The target is a minor tail protein, or possibly one domain of it. The binding site lay on a largely helical surface with an adjoining loop, where charged and hydrophobic side chains sit close together.

Target sequence: MSDPAVEAAARAWEWYPVPKDIPLVVRSVPLAAAREALEPIRELHQTHSEALRLAVPGDPTADGVRYILELLEPLIYTTEELDQ

The binder was an antibody Fv, with its heavy chain (HC) and light chain (LC) each numbered sequentially. Residues without a chain label belong to the target.

Starting design: VH: QVQLVQSGAEVKKPGASVKVSCKASGYTFSTSAISWVRQAPGQGIEWMGWIIPIVGWTNYAQKVQGRVTMTTDRSTSTAYMDLRSLRSDDTAVYYCARFRGGSSSSSSYEDRPVVWGQGTTVTVSS VL: DVVMTQSPLSLPVTLGQPASISCRSSQSLDLKGDPYGLNWFQQRPGQSPRRLIYKASNRDSGVPDRFSGSGSGTDFTLKISRVEAEDVGFYYCMQDLQGPITFGGGTKVEIK

In silico complex, binder last:
């Protein structure tokens, strides 16, 4: 709901039976993997957000970049990160 | 280890062009912006522009707009800065730098190491 | 463009004594109450610059704790609590809040 990585991990677990006694460290691997997969995408978002802030006025690329970044935000950040 | 290694010194005449290379290693090249700056002898640091390798989006300082082209080769993790119509006041040490972005997933964007190339001296003399 | 003005231009210091460098910007470098856009760089003789301080007061990784930064808005200070021989070189403030990126004119720190 508020965390795309948690949601991804939950979807991954729907495909696999979870033994009752599986160690906590093992159960956290899908969440950790989801977070690692998102990190390069979050880095791209941050790089382009910085570029938008630093771009010259009227840069024709900027509107398209802003549009895509806004679409990506709920997919790669938590609700808490976005509400700051 | 994050590194930016630049091409060697150049001596040019006015009106010529120079192309400086900057080979990156130790981080994901395509997703971090690369800036170019220069420092004239005994002078401060002047920003020239940046490029984002994965999309080729560039932004140039007004002072060099029209004379500079920044490109990348993602297959070799190398950035290039081509400065044309050289003048004597283009004599400087040219640096590539990664001011933000990073090769690590462990820190916030603001925490990431800033990396500079070793510099490339370009001398323009008649 | 945001103009960054440093003072002094030359700062001779005695080893072991404090040093203080001022930077003033023509516009506020705050973003949502934080001096987000102010950075300090050190350039030792014959070397590339390196970042010392980001967001006005945060030391970069590996920077000795004798370096500290302070300030907000348009007025900023870099302090070296006790100058060592390796601190000789140029110091620059830099803003990256808005384009184009601009640097201060630099301060030469030297041992007298």
């Amino acid at each position: 709901m508020s965390d795309p990585a948690v949601e991804a991990a939950a979807r991954a677990w729907e495909w696999y039976p979870v033994p009752k006694d599986i160690p906590l460290v093992v159960r956290s691997v899908p969440l950790a993997a989801a977070r690692e997969a998102l990190e390069p995408i979050r880095e791209l978002h941050q790089t382009h957000s910085e570029a938008l802030r630093l771009a010259v006025p009227g840069d024709p690329t900027a509107d398209g970049v802003r549009y895509i970044l806004e679409l990506l935000e709920p997919l790669i950040y938590t609700t808490e990160e976005l509400d700051q | 280890q994050v590194q930016l290694v630049q091409s060697g010194a150049e001596v040019k005449k006015p009106g010529a062009s120079v192309k400086v290379s900057c080979k990156a290693s130790g981080y994901t090249f395509s997703t971090s912006a690369i800036s170019w700056v220069r420092q004239a002898p005994g002078q401060g640091i002047e920003w020239m522009g940046w490029i984002i390798p994965i999309v080729g989006w560039t932004n140039y300082a007004q002072k060099v707009q029209g004379r500079v082209t920044m490109t990348t080769d993602r297959s070799t993790s190398t950035a290039y800065m081509d400065l044309r119509s050289l003048r004597s006041d283009d004599t400087a040490v040219y640096y590539c730098a990664r001011f933000r972005g990073g090769s690590s997933s462990s820190s916030s964007y603001e925490d990431r190491p800033v990396v500079w190339g070793q510099g490339t001296t370009v001398t323009v003399s008649s | 463009d945001v103009v960054m003005t440093q003072s002094p231009l030359s700062l001779p210091v005695t080893l072991g004594q404090p040093a203080s460098i001022s930077c003033r910007s023509s516009q506020s470098l705050d973003l949502k109450g934080d001096p987000y856009g102010l950075n300090w760089f050190q350039q030792r003789p014959g070397q590339s610059p390196r970042r010392l301080i980001y967001k006005a007061s945060n030391r970069d990784s590996g920077v000795p704790d004798r370096f500290s930064g302070s300030g907000s808005g348009t007025d900023f200070t870099l302090k070296i609590s006790r100058v060592e021989a390796e601190d000789v070189g140029f110091y620059y403030c830099m803003q990256d809040l808005q384009g184009p990126i601009t640097f201060g004119g630099g301060t030469k720190v030297e041992i007298k």

All structures and binding effects described here were computed, and none was measured. Each variant was made from the best design so far, called the working design, and compared with it.

## Variant 1: HC W57E

HC Trp57 packed against His48, Ala51, Leu52, Asp59, Thr61, Ala62 and Val65, and hydrogen-bonded to Asp59. With W57E, the binder was predicted to hold the target less firmly. No reliable pose emerged. Glutamate probably covered this broad patch poorly and brought negative charge near Asp59.

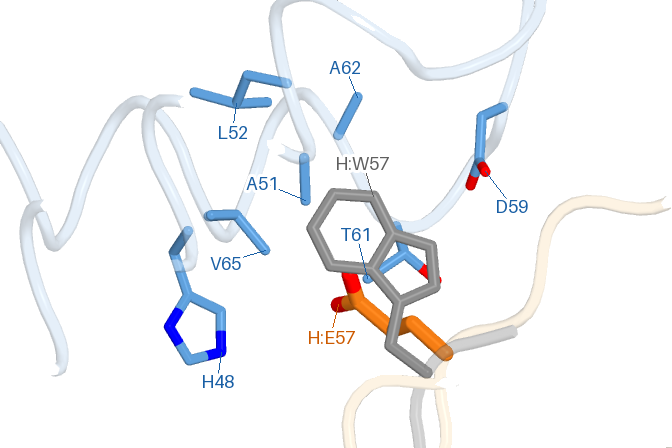
HC W57E overlaid on the earlier pose near His48 and Asp59, with the old side chain gray, the new one orange and target residues blue. Here and below, any dashes link polar atoms that lie close in one sampled model; only those that persist from model to model count as bonds in the text.

## Variant 2: HC W57Q and Y109L

HC Trp57 covered that same patch, while HC Tyr109 rested on Gln46. After these mutations, the binder was expected to bind more loosely, and its placement became uncertain. Glutamine is neutral, so lost ring surface may matter apart from charge, although Y109L could also have contributed.

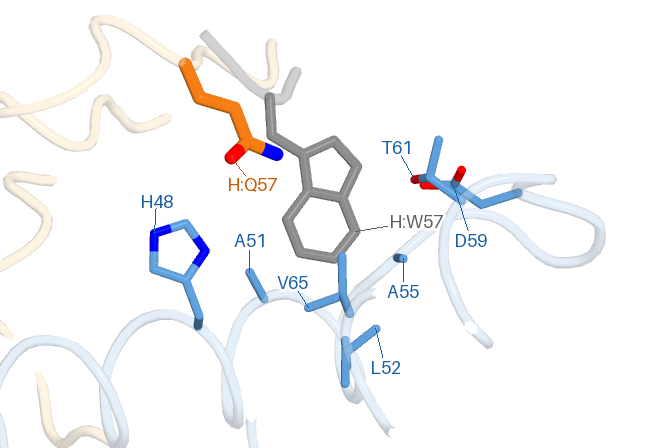
HC W57Q beside His48, Leu52 and Asp59.

## Variant 3: HC R100N and G102R

HC Arg100 formed a salt bridge with Glu50 but lay near the like-charged Arg53; HC Gly102 had no stable contact. For this variant, the predicted affinity held steady. HC Asn100 packed on Glu50, which HC Arg102 only grazed. Losing an attraction and a repulsion together may have balanced out.

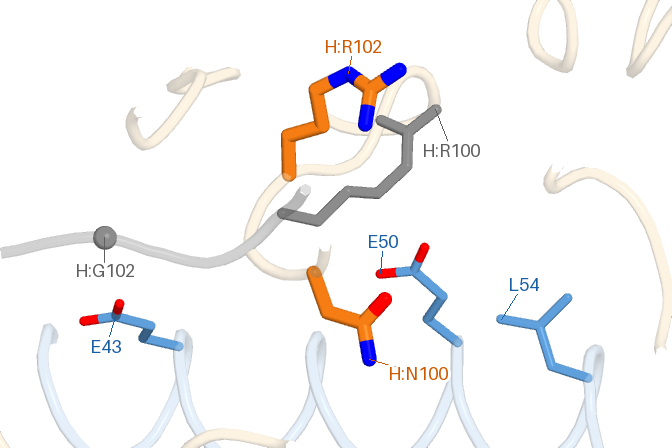
HC R100N and G102R with Glu43, Glu50 and Leu54.

## Variant 4: HC I54E and LC Y36W

HC Ile54 brushed Leu44, and LC Tyr36 packed on Arg53 and hydrogen-bonded to it. With both mutations, the modelled binder held the target about as firmly. HC Glu54 remained peripheral, and LC Trp36 kept the packing without the bond. New contacts from HC Asn59 to Val56 and HC Ser107 to Gln84 perhaps compensated.

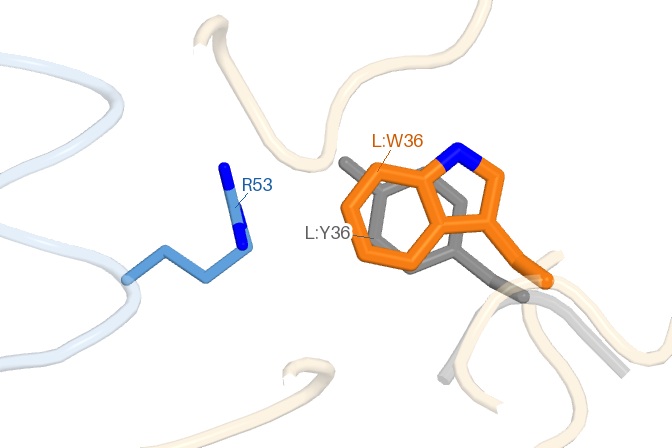
LC Y36W at Arg53, with the old binder overlaid on the new pose.

## Variant 5: LC G99Y

LC Gly99 made only glancing contact with Arg53 and Leu54. After G99Y, the binder was predicted to bind tighter, and this became the working design. The tyrosine packed along Leu54, Ala55, Val56 and Pro57, with a backbone-to-backbone hydrogen bond to Arg53. HC Trp50 also gained contacts with Leu54, and HC Trp57 with Ala55. The ring probably covered hydrophobic surface that glycine had left exposed.

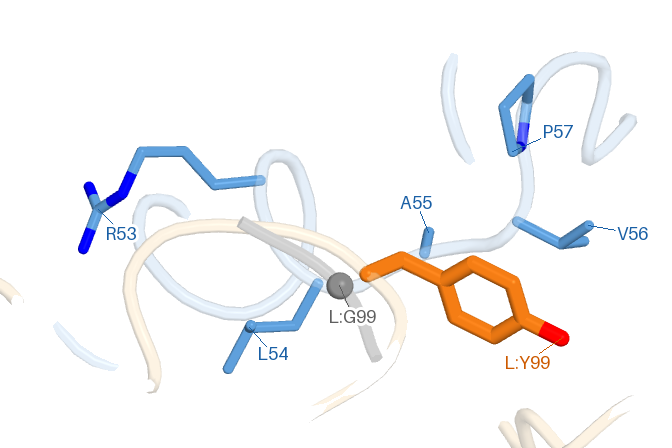
LC G99Y along the stretch from Arg53 to Pro57.

## Variant 6: HC I52L and LC Y99I

HC Ile52 packed on His48, and LC Tyr99 lay along Arg53 to Pro57. For this variant, the computed affinity declined sharply, with no dependable pose. Both replacements were hydrophobic, suggesting that shape mattered at one or both positions.

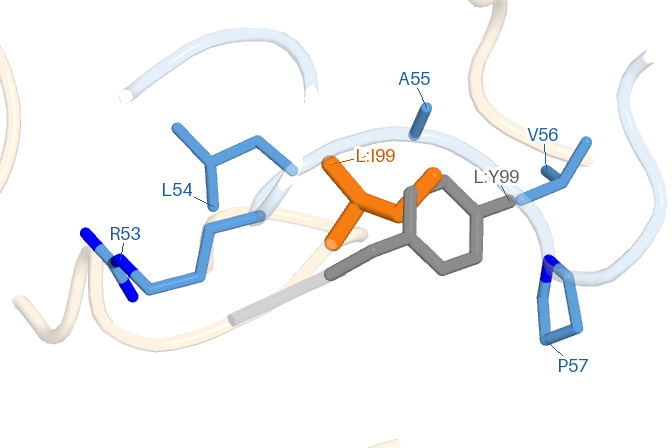
LC Y99I beside Leu54, Val56 and Pro57.

## Variant 7: HC N59R and LC Y36K

HC Asn59 touched Ala55 and hydrogen-bonded to Asp59 and the Val56 backbone; LC Tyr36 engaged Arg53. With these mutations, the binder was predicted to hold the target far less firmly. Its position was unresolved. Arginine may have been too long for the loop, or lysine may have repelled Arg53.

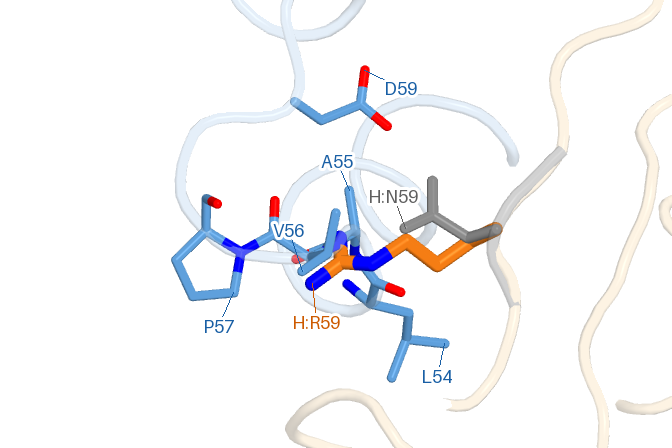
HC N59R overlaid on the earlier pose near Val56 and Asp59.

## Variant 8: HC G102Y

HC Gly102 just reached Glu43. After G102Y, the binder was expected to bind much more loosely, and no convincing complex formed in the model. Flexible arginine had been tolerated here alongside R100N, so the rigid ring may have crowded the helix.

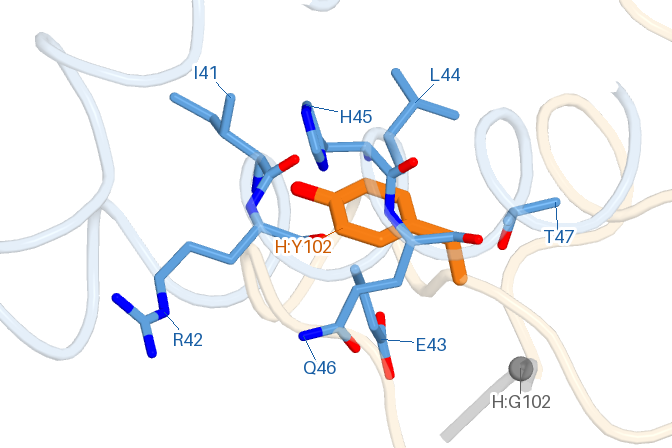
HC G102Y overlaid on the earlier pose near Glu43, Gln46 and Thr47.

## Variant 9: HC T31W and W50F

HC Thr31 packed on Leu44, with a backbone hydrogen bond to Thr47. HC Trp50 covered Ala51, Leu54 and Ala55 and bonded to the Leu54 backbone. For this variant, the predicted affinity declined. HC Trp31 kept its position's contacts and added Pro40, whereas HC Phe50 lost Ala55 and the bond. Phenylalanine lacks the indole NH, making W50F the likelier cause.

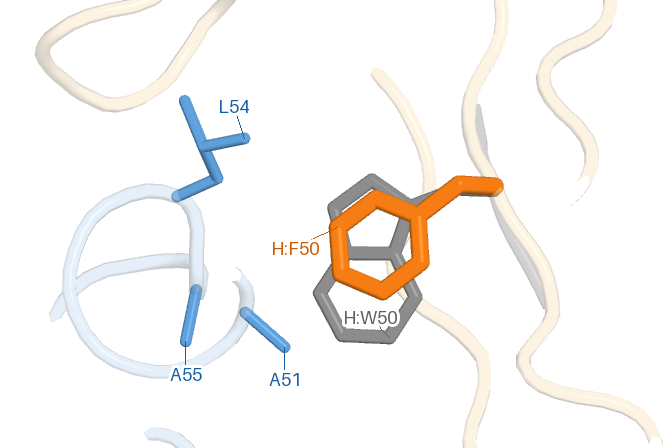
HC W50F with Ala51, Leu54 and Ala55.

## Variant 10: LC I101T

LC Ile101 packed against Leu54. With I101T, the modelled binder held the target much less firmly and could not be placed reliably. Smaller, polar threonine presumably made a poor partner for the leucine.

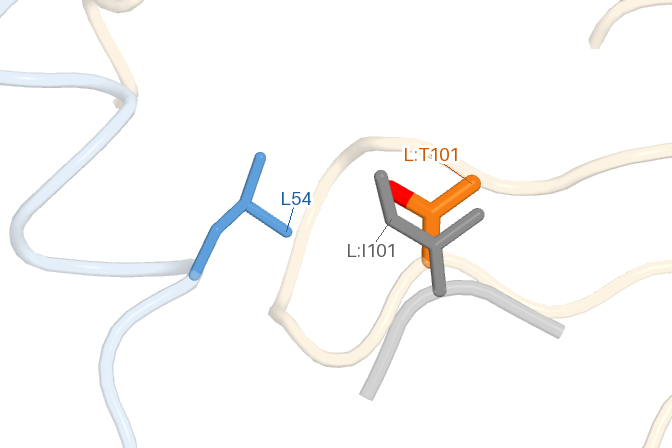
LC I101T overlaid on the earlier pose at Leu54.

## Variant 11: LC L97D

LC Leu97 hydrogen-bonded to Arg53 through its own backbone. After L97D, the binder was predicted to bind about as before. The bond survived, probably because it needed no particular side chain, and no salt bridge formed. Elsewhere, HC Ile54 gained packing on Leu44 and HC Ser104 a hydrogen bond to Glu39.

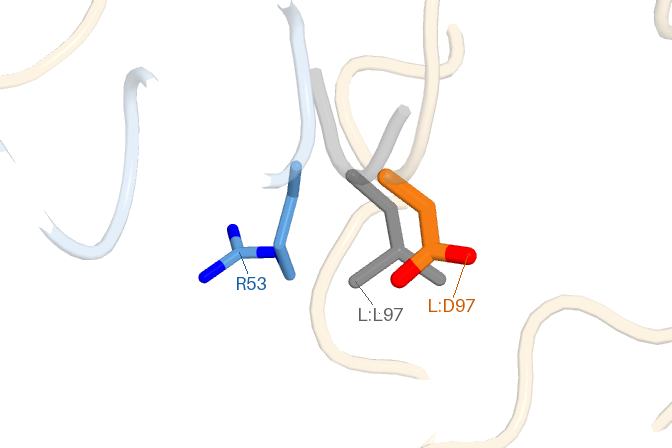
LC L97D beside Arg53.

## Variant 12: HC S103D and LC D96G

HC Ser103 grazed Glu43, and LC Asp96 sat near the like-charged Glu50. For this variant, the computed affinity fell steeply, leaving no trustworthy pose. The new aspartate may have repelled Glu43, or glycine may have loosened the LC loop.

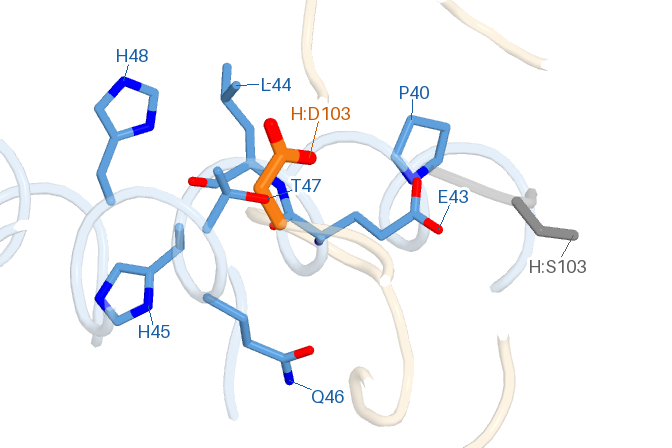
HC S103D overlaid on the earlier pose near Glu43 and Leu44.

## Variant 13: HC W57F and LC D96P

HC Trp57 spanned the patch from His48 to Val65 and bonded to Asp59; LC Asp96 lay near Glu50. With these mutations, the binder was predicted to hold the target far less firmly. No clear binding mode remained. Phenylalanine offers less surface and no hydrogen-bond donor, but proline could also have distorted its loop.

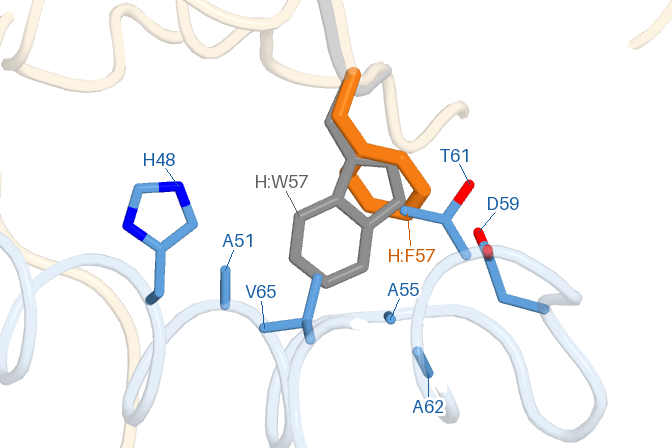
HC W57F overlaid on the earlier pose near His48, Asp59 and Val65.

## Variant 14: HC A33N and V114A

HC Ala33 lightly touched Thr47, and HC Val114 had no lasting target contact. After these mutations, the binder was expected to bind tighter, and both entered the working design. HC Asn33 only brushed Thr47 and Ala51, while HC Ala114 stayed out of contact. HC Tyr109 gained a hydrogen bond to Thr47, and LC Leu97 lost its bond to Arg53. These contacts did not clearly explain the gain.

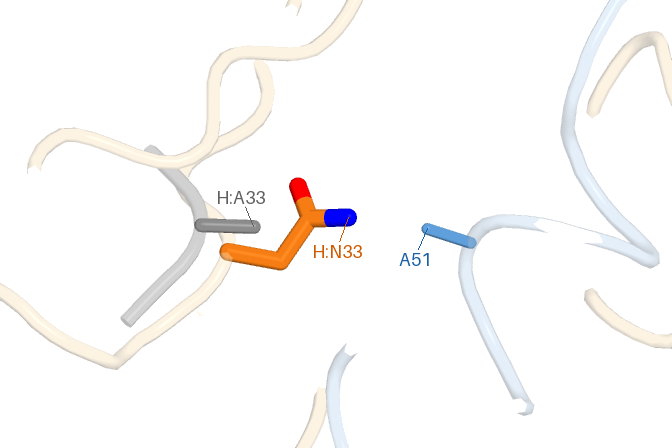
HC A33N beside Ala51.

## Variant 15: HC V55D and LC Y99Q

HC Val55 skimmed His48; LC Tyr99 covered Leu54 to Val56 and bonded to the Arg53 backbone. For this variant, the predicted affinity declined. HC Asp55 hydrogen-bonded to His48, and HC Thr31 and HC Ser32 to Glu43. However, LC Gln99 retained only Leu54, HC Trp50 lost its bond there, and both HC Trp50 and HC Asn59 left Ala55. Weaker coverage of the loop probably outweighed the new bonds.

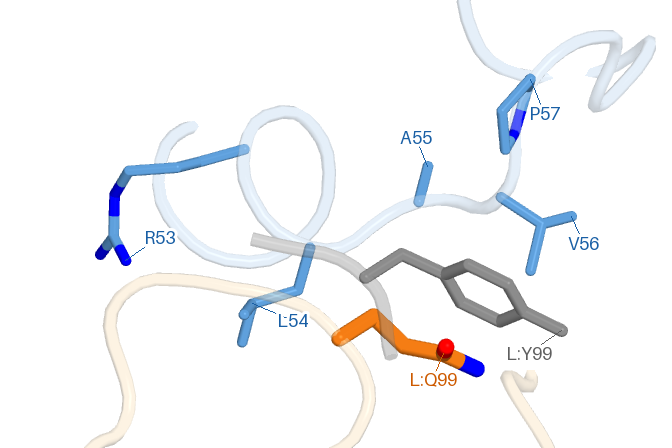
LC Y99Q along the stretch from Arg53 to Pro57.

## Variant 16: HC S32Y and V55T

HC Ser32 had no consistent contact, and HC Val55 skimmed His48. With these mutations, the modelled binder held the target more firmly, and both were carried forward. HC Tyr32 packed on Glu43 and hydrogen-bonded to it, HC Thr55 did likewise with His48, and HC Thr31 gained packing on Glu43. Each new side chain offered a well-placed hydroxyl, so either or both may have helped.

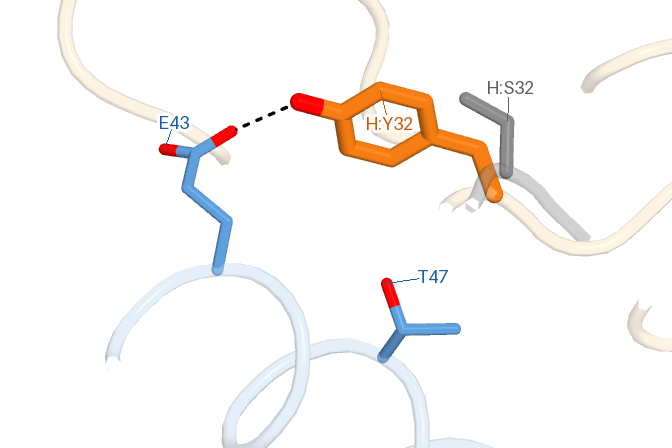
HC S32Y with Glu43 and Thr47.

## Variant 17: HC Y32W and N59S

HC Tyr32 engaged Glu43, while HC Asn59 contacted Ala55, Val56 and Asp59. After these mutations, the binder was predicted to bind far more loosely. HC Trp32 kept Glu43 and added Thr47. HC Ser59 bonded to the Leu54 and Val56 backbones but lost Ala55 and Asp59. HC Ile52 and HC Tyr109 also lost contacts with Thr47, and the latter its packing on Glu50. Serine may have been too short, or tryptophan may have displaced its neighbors.

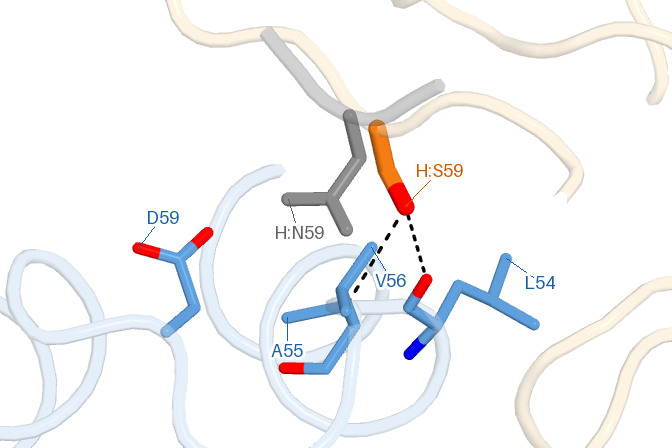
HC N59S with Leu54, Val56 and Asp59.

## Variant 18: HC I52S

HC Ile52 packed on Thr47 and His48. For the I52S variant, the computed affinity dropped sharply, and the pose became uncertain. Serine probably left a gap against the helix; the earlier result with leucine, though confounded by a second mutation, hinted that shape mattered too.

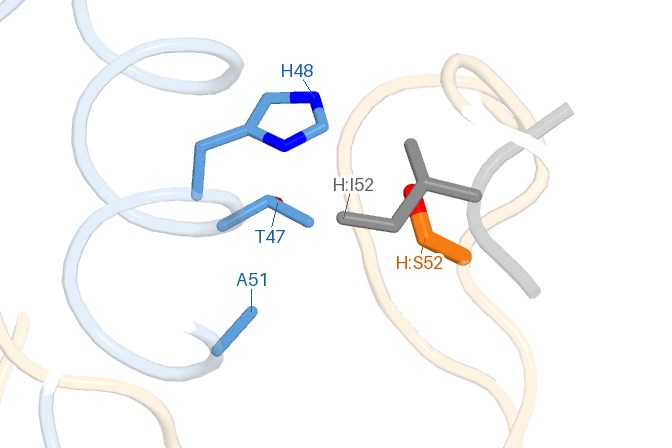
HC I52S with Thr47, His48 and Ala51.

## What the predictions favored

The best design was variant 16, carrying HC S32Y, A33N, V55T and V114A with LC G99Y. It was predicted to bind far better than the starting design, with moderate confidence in its interface.

Final design: VH: QVQLVQSGAEVKKPGASVKVSCKASGYTFSTYNISWVRQAPGQGIEWMGWIIPITGWTNYAQKVQGRVTMTTDRSTSTAYMDLRSLRSDDTAVYYCARFRGGSSSSSSYEDRPAVWGQGTTVTVSS VL: DVVMTQSPLSLPVTLGQPASISCRSSQSLDLKGDPYGLNWFQQRPGQSPRRLIYKASNRDSGVPDRFSGSGSGTDFTLKISRVEAEDVGFYYCMQDLQYPITFGGGTKVEIK

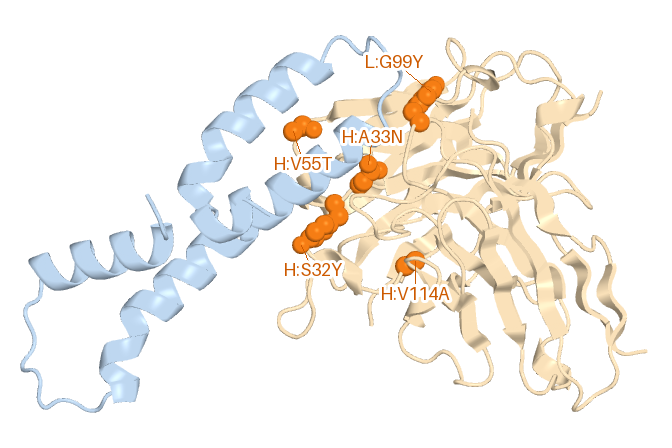
The final complex, with the target pale blue, the binder pale orange and side chains changed from the start as orange spheres.

The predictions favored large aromatics over the target's hydrophobic surfaces: HC Trp57 across the His48 to Val65 patch, and HC Trp50 and LC Tyr99 around Leu54 and Ala55. They favored isoleucine at HC 52, against Thr47 and His48, and at LC 101, against Leu54.

Around this core, the preferred design supplied hydrogen-bonding side chains: HC Tyr32 for Glu43, HC Thr55 for His48, HC Asn59 for Val56 and Asp59, HC Tyr109 for Thr47 and Glu50, and LC Tyr36 for Glu50 and Arg53. HC Arg112 kept a salt bridge with Glu43.

The predictions argued against small or polar replacements in the core and against tyrosine at HC 102. More tentatively, they disfavored new like charges beside Glu43, Arg53 or Asp59.